Interviewer: What chemical problem does this site pose?

Designer: The target, an iron-sulfur cluster biosynthesis protein from Actinomycetes, presents an alanine-rich helix beside several strands. Our nanobody has to fit a surface that mixes nonpolar side chains, exposed backbone and charges. The structures and effects all come from computation, not experiment.

Interviewer: The target sequence is: MLVLTPAAVEAVRAVTSAPNIPESAGLRIGSSGDGQGTLQLSAAEQPSEGDQVVEGEGARVFLEPRVADFLDNKTLDVQLDEQGTAHFLLLDQA

The starting nanobody is: QVQLQESGGGLVQPGGSLRLSCAASGFYSPFFVDSWVRQAPGEGREWVSRIIGLEGTTYYADSVKGRFTIARDNVKNTLYLLMDSLKSDDTAVYYCARVLYVANMPPLNETWGQGTQVTVSS

Predicted starting complex, target first:
């Protein structure tokens, strides 16, 4: 199962904290569809049919079925750059 | 409902000082970028200052460096702009803004206050 670092939990909660975002919203991780195996992130108001839902501490992450198995042994982390942009990254679980 | 609400604007003489406050509802995140932006009559919006990260790294437009100070109280979820040595050119509506920037996504959670008028006149 995908694990979130404490920083990733905070960042995911920030993604879903806008006034016009429903309580069911989360960060969706899917395939970009470019055939390169690249992952795509988006804010989603609810999980899509078949998504795996990873939830904890007020953070919700929706995993597209095509990538769920790949993410099962990963840790989602996040780093903030000098401009204040958050960069999500995947680490292997230790 | 999450809102930003500015206060502390008013009329002040040149050389005077003012402190603007921006109270945020909802939770604070170190991933929010908090900013002050101003708009003078008949002008476009001008970025003034921003504060980034848990450590509170600050940035200023050249037009206000050395005169304005941005500050943040994470416990009160409140942003401040301390304005010293005010000039007539500082006359504007001042807005606070909060945005989440995530790489390869459009800006998220963009929230603006209603603005507070600052007028610097003799």
């Amino acid at each position: 199962m995908l694990v979130l670092t404490p920083a990733a939990v905070e960042a995911v909660r920030a993604v879903t904290s806008a006034p016009n975002i429903p309580e069911s919203a989360g960060l969706r991780i899917g395939s970009s569809g470019d055939g390169q195996g690249t992952l795509q992130l988006s804010a989603a108001e609810q999980p899509s049919e078949g998504d795996q839902v990873v939830e904890g501490e007020g953070a919700r992450v929706f995993l597209e079925p095509r990538v769920a198995d790949f993410l099962d042994n990963k840790t989602l982390d996040v780093q903030l750059d000098e401009q204040g942009t958050a960069h999500f990254l995947l680490l292997d679980q230790a | 409902q999450v809102q930003l609400q500015e206060s502390g604007g008013g009329l002040v003489q040149p050389g005077g000082s003012l402190r603007l406050s921006c109270a945020a509802s909802g939770f604070y995140s170190p991933f929010f970028v908090d900013s002050w932006v101003r708009q003078a009559p008949g002008e476009g919006r001008e970025w003034v200052s921003r504060i980034i990260g848990l450590e509170g790294t600050t940035y200023y437009a050249d037009s206000v460096k050395g005169r304005f100070t941005i500050a943040r109280d994470n416990v009160k979820n409140t942003l401040y702009l301390l304005m010293d040595s005010l000039k007539s050119d500082d006359t504007a509506v001042y807005y606070c803004a909060r945005v989440l920037y995530v790489a390869n996504m459009p800006p998220l959670n963009e929230t603006w206050g209603q603005g507070t008028q600052v007028t610097v006149s003799s």

With each chain numbered sequentially, how does the opening round, N104G, fare?

Designer: It is predicted to improve binding and becomes the reference, the best design so far, on which subsequent substitutions are made. In CDR3, Asn104 has no stable contact, and glycine only grazes target Leu41. Contacts explain little here; glycine may ease the loop's backbone geometry.

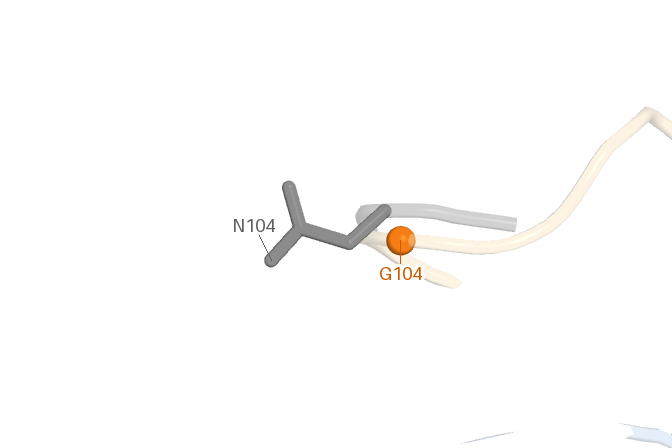
N104G is shown with no target residue near enough to draw, in the close-up colours of gray for old, orange for new and blue for target. Only one of the repeated predictions is pictured each time, with dashes for its possible hydrogen bonds; a bond that most other predictions lack is treated as absent in the text.

Interviewer: What about F32L+L100V+N109L?

Designer: Predicted affinity falls sharply. In the reference, Phe32 of CDR1 rests on target Ala14, Leu100 of CDR3 covers target Ala14 and Val15, and Asn109 hydrogen-bonds to that same helix. The variant cannot be placed reliably, and with three changes at once, no single substitution can be blamed.

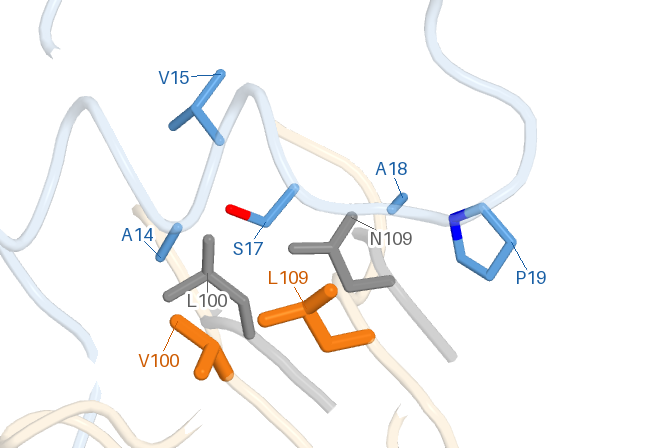
N109L and L100V appear with target Ala14, Val15, Ser17, Ala18 and Pro19.

Interviewer: And S29Y, in CDR1?

Designer: It is predicted to impair binding. Ser29 only skims target Glu10 and Ala14, whereas tyrosine lies against Arg13 and Ala14. However, binder Phe27 loses both of those partners and Phe32 loses Ala14, suggesting that the new ring displaces its neighbours.

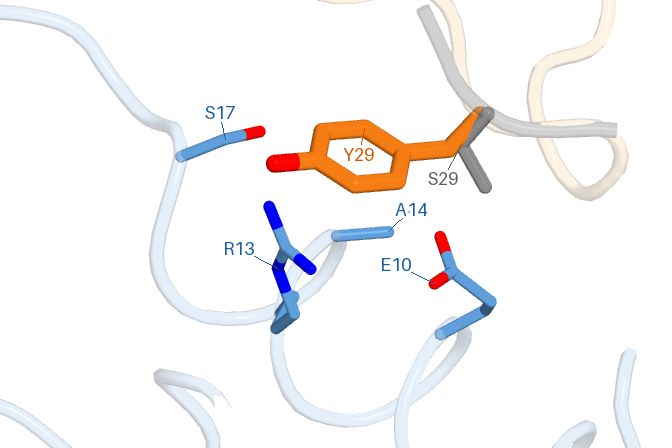
S29Y is shown beside target Glu10, Arg13, Ala14 and Ser17.

Interviewer: How does F27P+L100S+Y101F compare?

Designer: Predicted affinity is far lower, with no dependable bound arrangement. Proline removes the aromatic ring that lies along target Arg13, Ala14 and Ser17, and serine replaces the leucine covering Ala14 and Val15. Phenylalanine keeps the ring of binder Tyr101, which meets target Thr85. Lost helix packing is plausible, though the effects are inseparable.

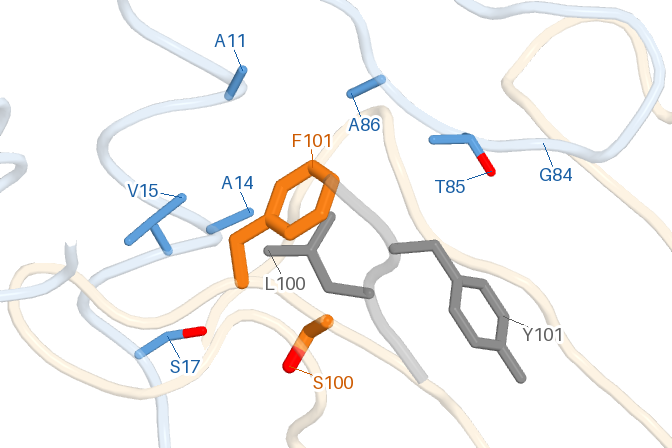
Y101F and L100S are laid onto the reference pose near target Ala14, Val15, Thr85 and Ala86.

Interviewer: What happens with M105L+L108D+N109G?

Designer: This CDR3 combination is predicted to be strongly deleterious. In the reference, Met105 nestles among target Leu27, Leu41, Ser42 and Ala43, binder Leu108 touches target Val15, and binder Asn109 bonds to the helix. The variant's placement is uncertain, but a carboxylate beside valine and the missing amide could both be costly.

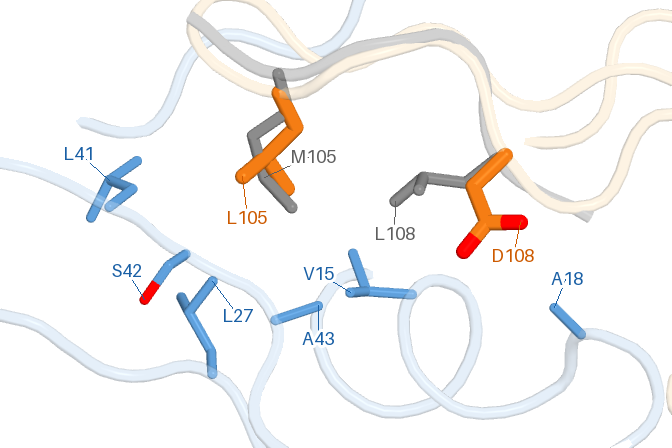
M105L and L108D appear with target Val15, Ala18, Leu27, Leu41, Ser42 and Ala43.

Interviewer: And S29M+F32M+L100F?

Designer: Predicted affinity falls steeply, and no convincing complex emerges. All three original side chains lie near target Ala14, where the helix approaches the binder closely. Extra bulk at binder positions 29 and 100 might crowd it, although that remains an inference.

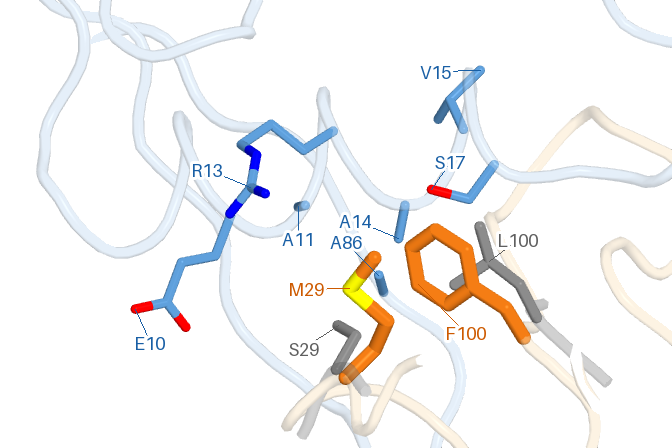
L100F and S29M are drawn with target residues including Glu10, Arg13, Ala14 and Val15.

Interviewer: What does L108I do?

Designer: Predicted affinity is lower. Either isomer contacts target Val15, and binder Gln3 even gains a contact with target Pro19, so the contacts do not explain the result. Branching nearer the backbone may suit this loop less well.

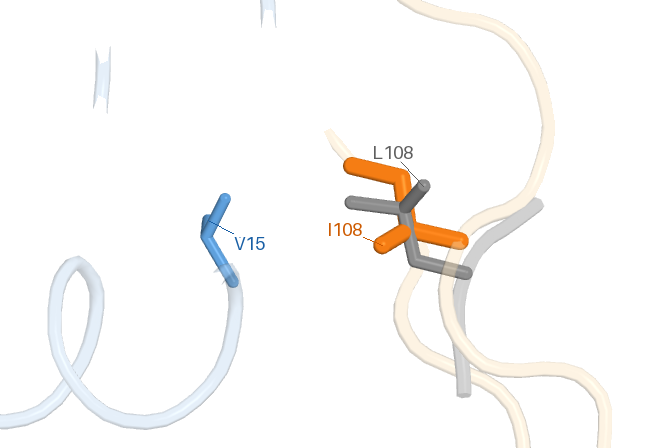
L108I is shown with target Val15.

Interviewer: How about F27D+S29H+Y101H?

Designer: It is predicted to impair binding severely. Aspartate replaces the ring lying against the target helix, one histidine takes the place of a smaller serine nearby, and the other replaces the tyrosine against target Thr85. Without a trustworthy structure, I cannot say what the new side chains touch or which is responsible.

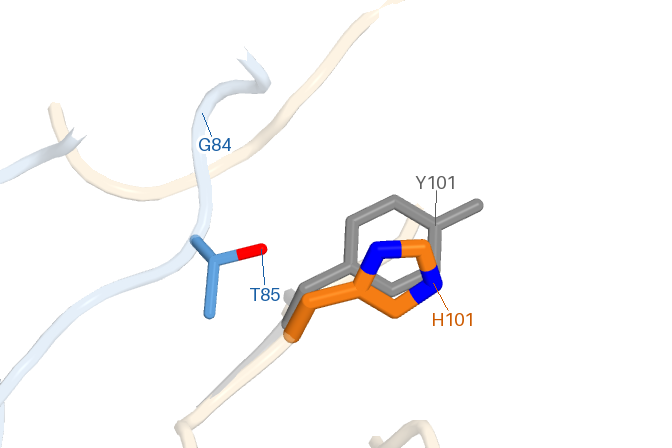
Y101H appears beside target Gly84 and Thr85.

Interviewer: And N109I?

Designer: That substitution is predicted to be deleterious. Asn109 hydrogen-bonds to the target's Ala14 backbone and to Ser17, while resting on Ala18. Isoleucine still touches Ser17 and Ala18, but its side chain cannot form hydrogen bonds. The end of this helix seems to prefer a polar partner, perhaps because the carbonyls of a last turn have no partners within the helix itself.

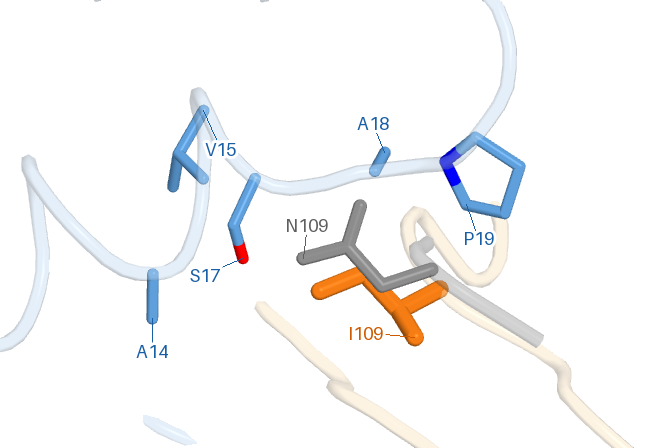
N109I is drawn with target Ala14, Val15, Ser17, Ala18 and Pro19.

Interviewer: What follows from Y101E?

Designer: Predicted affinity falls. The backbone hydrogen bond with target Ala86 survives, and glutamate trades ring packing on Thr85 for a hydrogen bond to it. That bond probably fails to repay the lost surface and the cost of drawing a charge partly out of water.

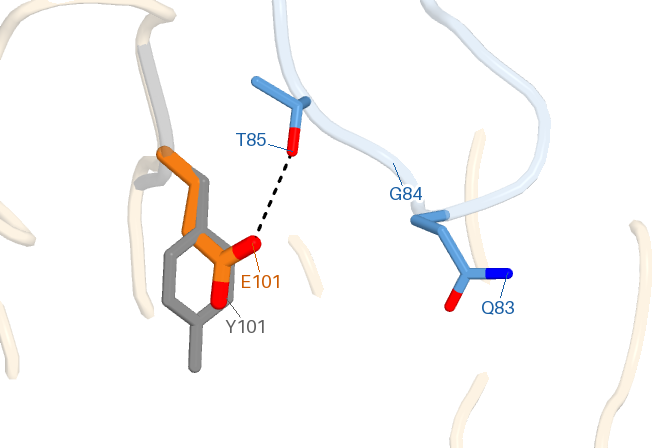
Y101E is shown near target Gln83, Gly84 and Thr85.

Interviewer: Back in CDR1, what about F31R?

Designer: Predicted affinity is much lower. Phe31 sits between helix and strands, surrounded by target Ala7, Glu10, Ala11, Val78, Leu80 and Ala86. The arginine variant has no reliable placement, presumably because this largely nonpolar pocket accommodates a charge poorly, even with Glu10 nearby.

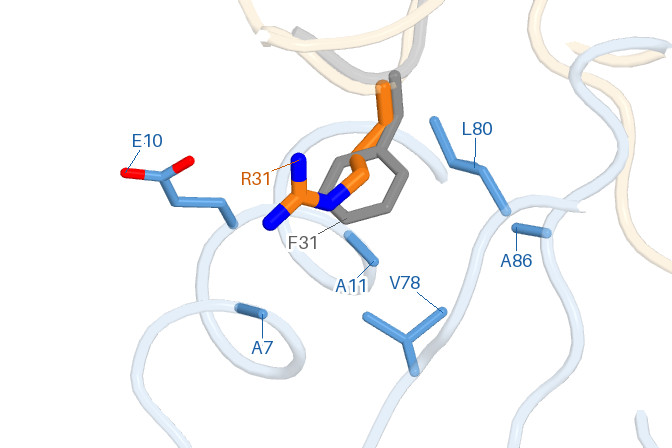
F31R appears with target Ala7, Glu10, Ala11, Val78, Leu80 and Ala86.

Interviewer: And next door, F32N?

Designer: It is predicted to be neutral, and the reference stays. Asparagine gives up the ring's contact with target Ala14, and binder Asn109 loses its bond to target Ser17. Neither interaction appears essential.

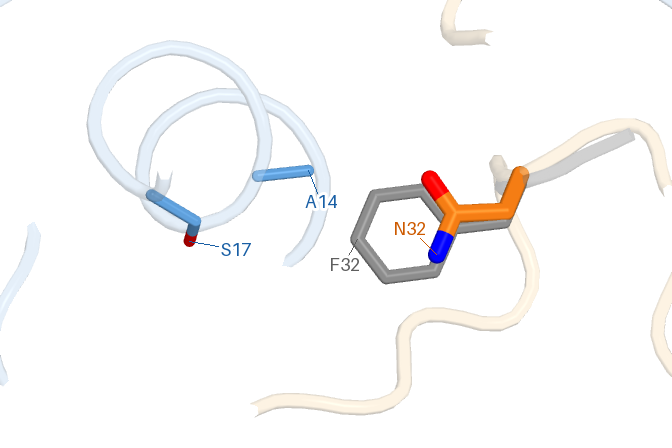
F32N is drawn beside target Ala14 and Ser17.

Interviewer: What comes of S29V+G53F+A103L, with one substitution in each CDR?

Designer: Together they are predicted to impair binding heavily. In the reference, Ser29 brushes the target helix, Gly53 of CDR2 just reaches target Leu80, and Ala103 of CDR3 rests against target His87 while pairing its backbone with that of target Ala86. All three small residues grow larger, so crowding is a reasonable guess. The variant settles into no credible complex, however, and the cost cannot be traced to one position.

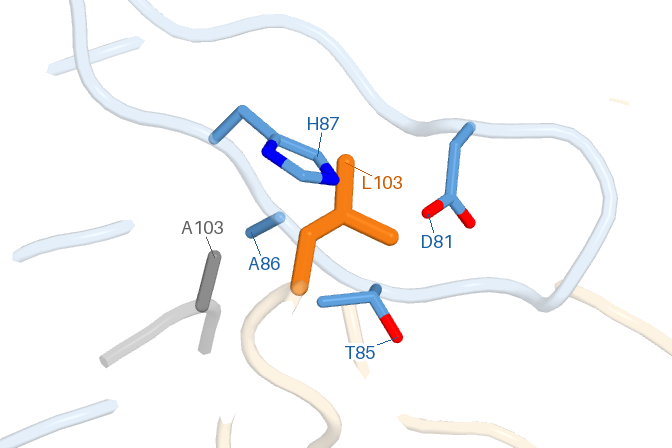
A103L is laid onto the reference pose beside target Asp81, Thr85, Ala86 and His87.

Interviewer: How does F27E+L54R+Y59R fare?

Designer: Predicted affinity rises greatly, making this the new reference. Glu27 exchanges helix packing for a salt bridge with target Arg13. In CDR2, Leu54 has no lasting contact, whereas Arg54 forms a salt bridge with target Glu10. Arg59 bonds to the backbone of target Glu82, as tyrosine does. Meanwhile, binder Phe31 loses target Ala7, and binder Asn109 loses its bond to target Ser17. Matching the helix's charges is a likely explanation, but no substitution can take individual credit.

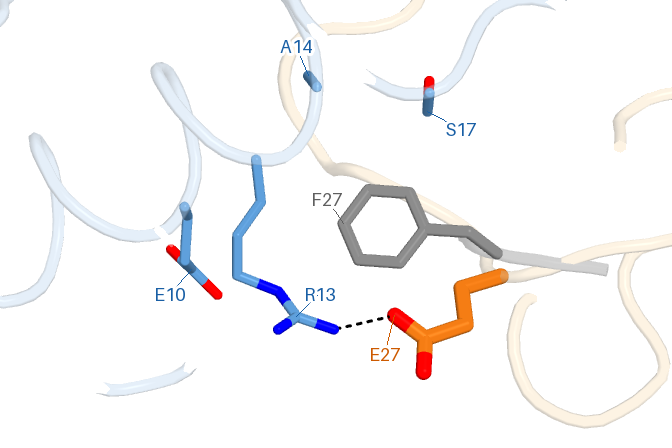
F27E is shown with target Glu10, Arg13, Ala14 and Ser17.

Interviewer: On that new reference, what does F31I+V33D+R54T do?

Designer: Predicted affinity is far lower. Isoleucine replaces the ring in the pocket lined by target Val78, Leu80 and Ala86. Aspartate puts a charge where binder Val33 lies against target Gly84, and threonine cannot keep the salt bridge from binder Arg54 to target Glu10. Any of these could be costly, and since the variant's position on the target is unresolved, its own contacts are unknown.

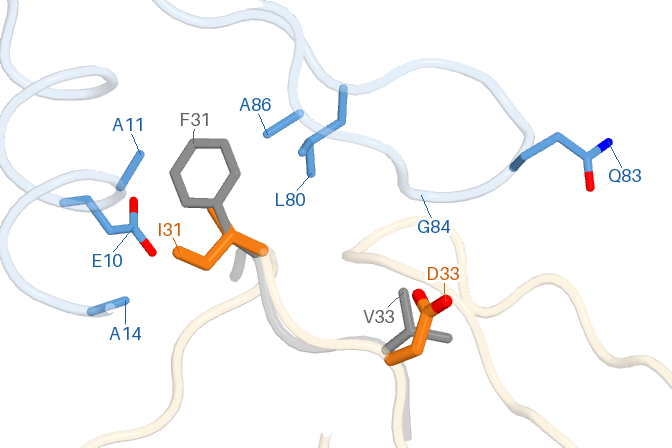
F31I and V33D appear with target residues including Glu10, Ala11, Leu80, Gly84 and Ala86.

Interviewer: And G53A, in CDR2?

Designer: It is predicted to be deleterious. Gly53 makes only a glancing contact with target Leu80, and alanine holds no persistent contact at all, so the contacts offer little explanation. Glycine can adopt backbone angles that alanine disfavors, and the loop may need that freedom. This would also fit the earlier combination containing G53F.

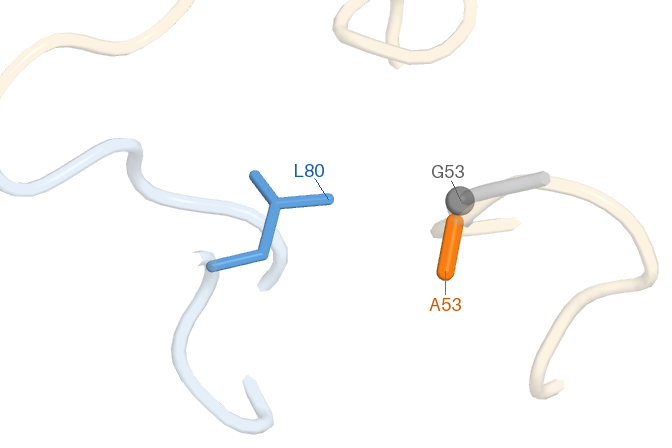
G53A is drawn beside target Leu80.

Interviewer: How does Y101N+L108I+N109F compare?

Designer: Predicted affinity falls. Asn101 keeps both the contact with target Thr85 and the backbone bond with target Ala86, while binder Ile108 only grazes target Val15 and Ala18. In the current reference, Asn109 bonds to the backbone of target Ala14 and Val15; phenylalanine loses those bonds and lies against target Ala18 and Pro19. The result agrees with L108I and N109I taken singly, although the shares cannot be separated here.

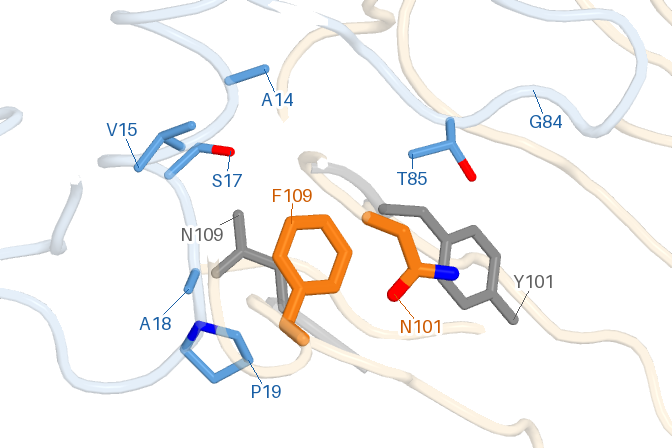
N109F and Y101N are shown with target residues including Ala14, Val15, Ala18, Pro19 and Thr85.

Interviewer: What about P30A+A103N+M105H?

Designer: Predicted affinity is essentially unchanged, so the reference stays. In CDR1, Pro30 rests on target Glu10, whereas alanine, which has a free backbone NH, hydrogen-bonds to it. Asn103 preserves alanine's contacts with target Ala86 and His87. His105 gives up methionine's wider packing but still touches target Leu41 and bonds to its backbone.

Elsewhere, binder Ser29 gains a bond to target Glu10, and binder Phe31 and Leu108 pick up target Ala7 and Ser42, respectively. In return, binder Phe31, Ile52 and Asn109 lose their respective contacts with target Ala86, Gly84 and Val15. Gains and losses may simply cancel.

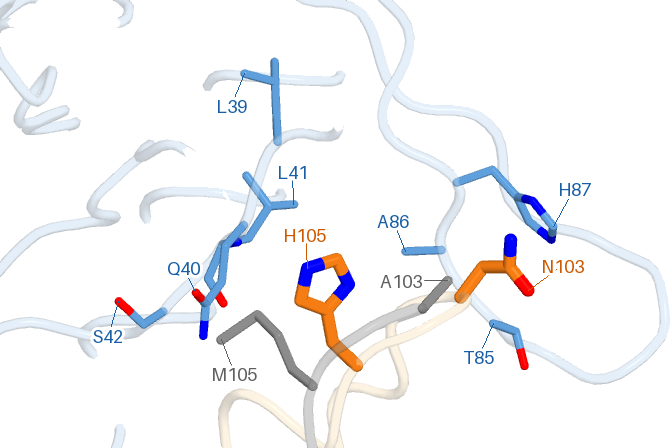
M105H and A103N appear with target residues including Leu41, Ser42, Ala86 and His87.

Interviewer: Which design is best overall?

Designer: The one carrying N104G together with F27E+L54R+Y59R. Its predicted affinity is far higher than that of the starting nanobody, and its interface is modelled with confidence.

Its sequence is: QVQLQESGGGLVQPGGSLRLSCAASGEYSPFFVDSWVRQAPGEGREWVSRIIGREGTTRYADSVKGRFTIARDNVKNTLYLLMDSLKSDDTAVYYCARVLYVAGMPPLNETWGQGTQVTVSS

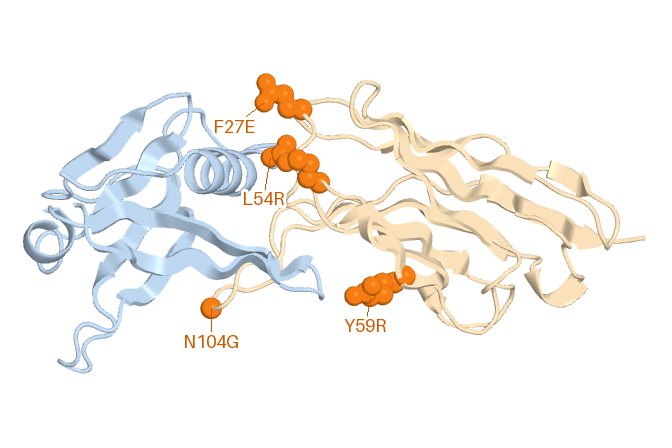
The whole final complex is shown with the target in pale blue, the binder in pale orange and the side chains that differ from the start as orange spheres.

Interviewer: So what does this target want from a binder?

Designer: The predictions favor a nonpolar core with complementary charges beside it. Binder Phe31 fills the pocket between helix and strands, and leucines at 100 and 108 cover the helix around target Ala14 and Val15. Along the strands, binder Tyr101 and Ala103 pair their backbones with target Ala86, with tyrosine preferred to glutamate against target Thr85. Binder Val102 on target Phe88, and binder Val33 and Ile52 on target Gly84, extend the packing, though none is varied alone.

Around that core, the favored design has Glu27 facing target Arg13, Arg54 facing target Glu10 and Arg59 at the backbone of target Glu82, a trio supported only as a set. The predictions also favor asparagine at binder position 109, where it can bond to the end of the helix, and glycine at 53 and 104. Position 32 looks more tolerant, as do 30, 103 and 105 in one combination.

They argue against a charge in the pocket at binder position 31, a bulky ring at 29, isoleucine at 108, and nonpolar side chains at 109 that give up the bonds to the target's backbone.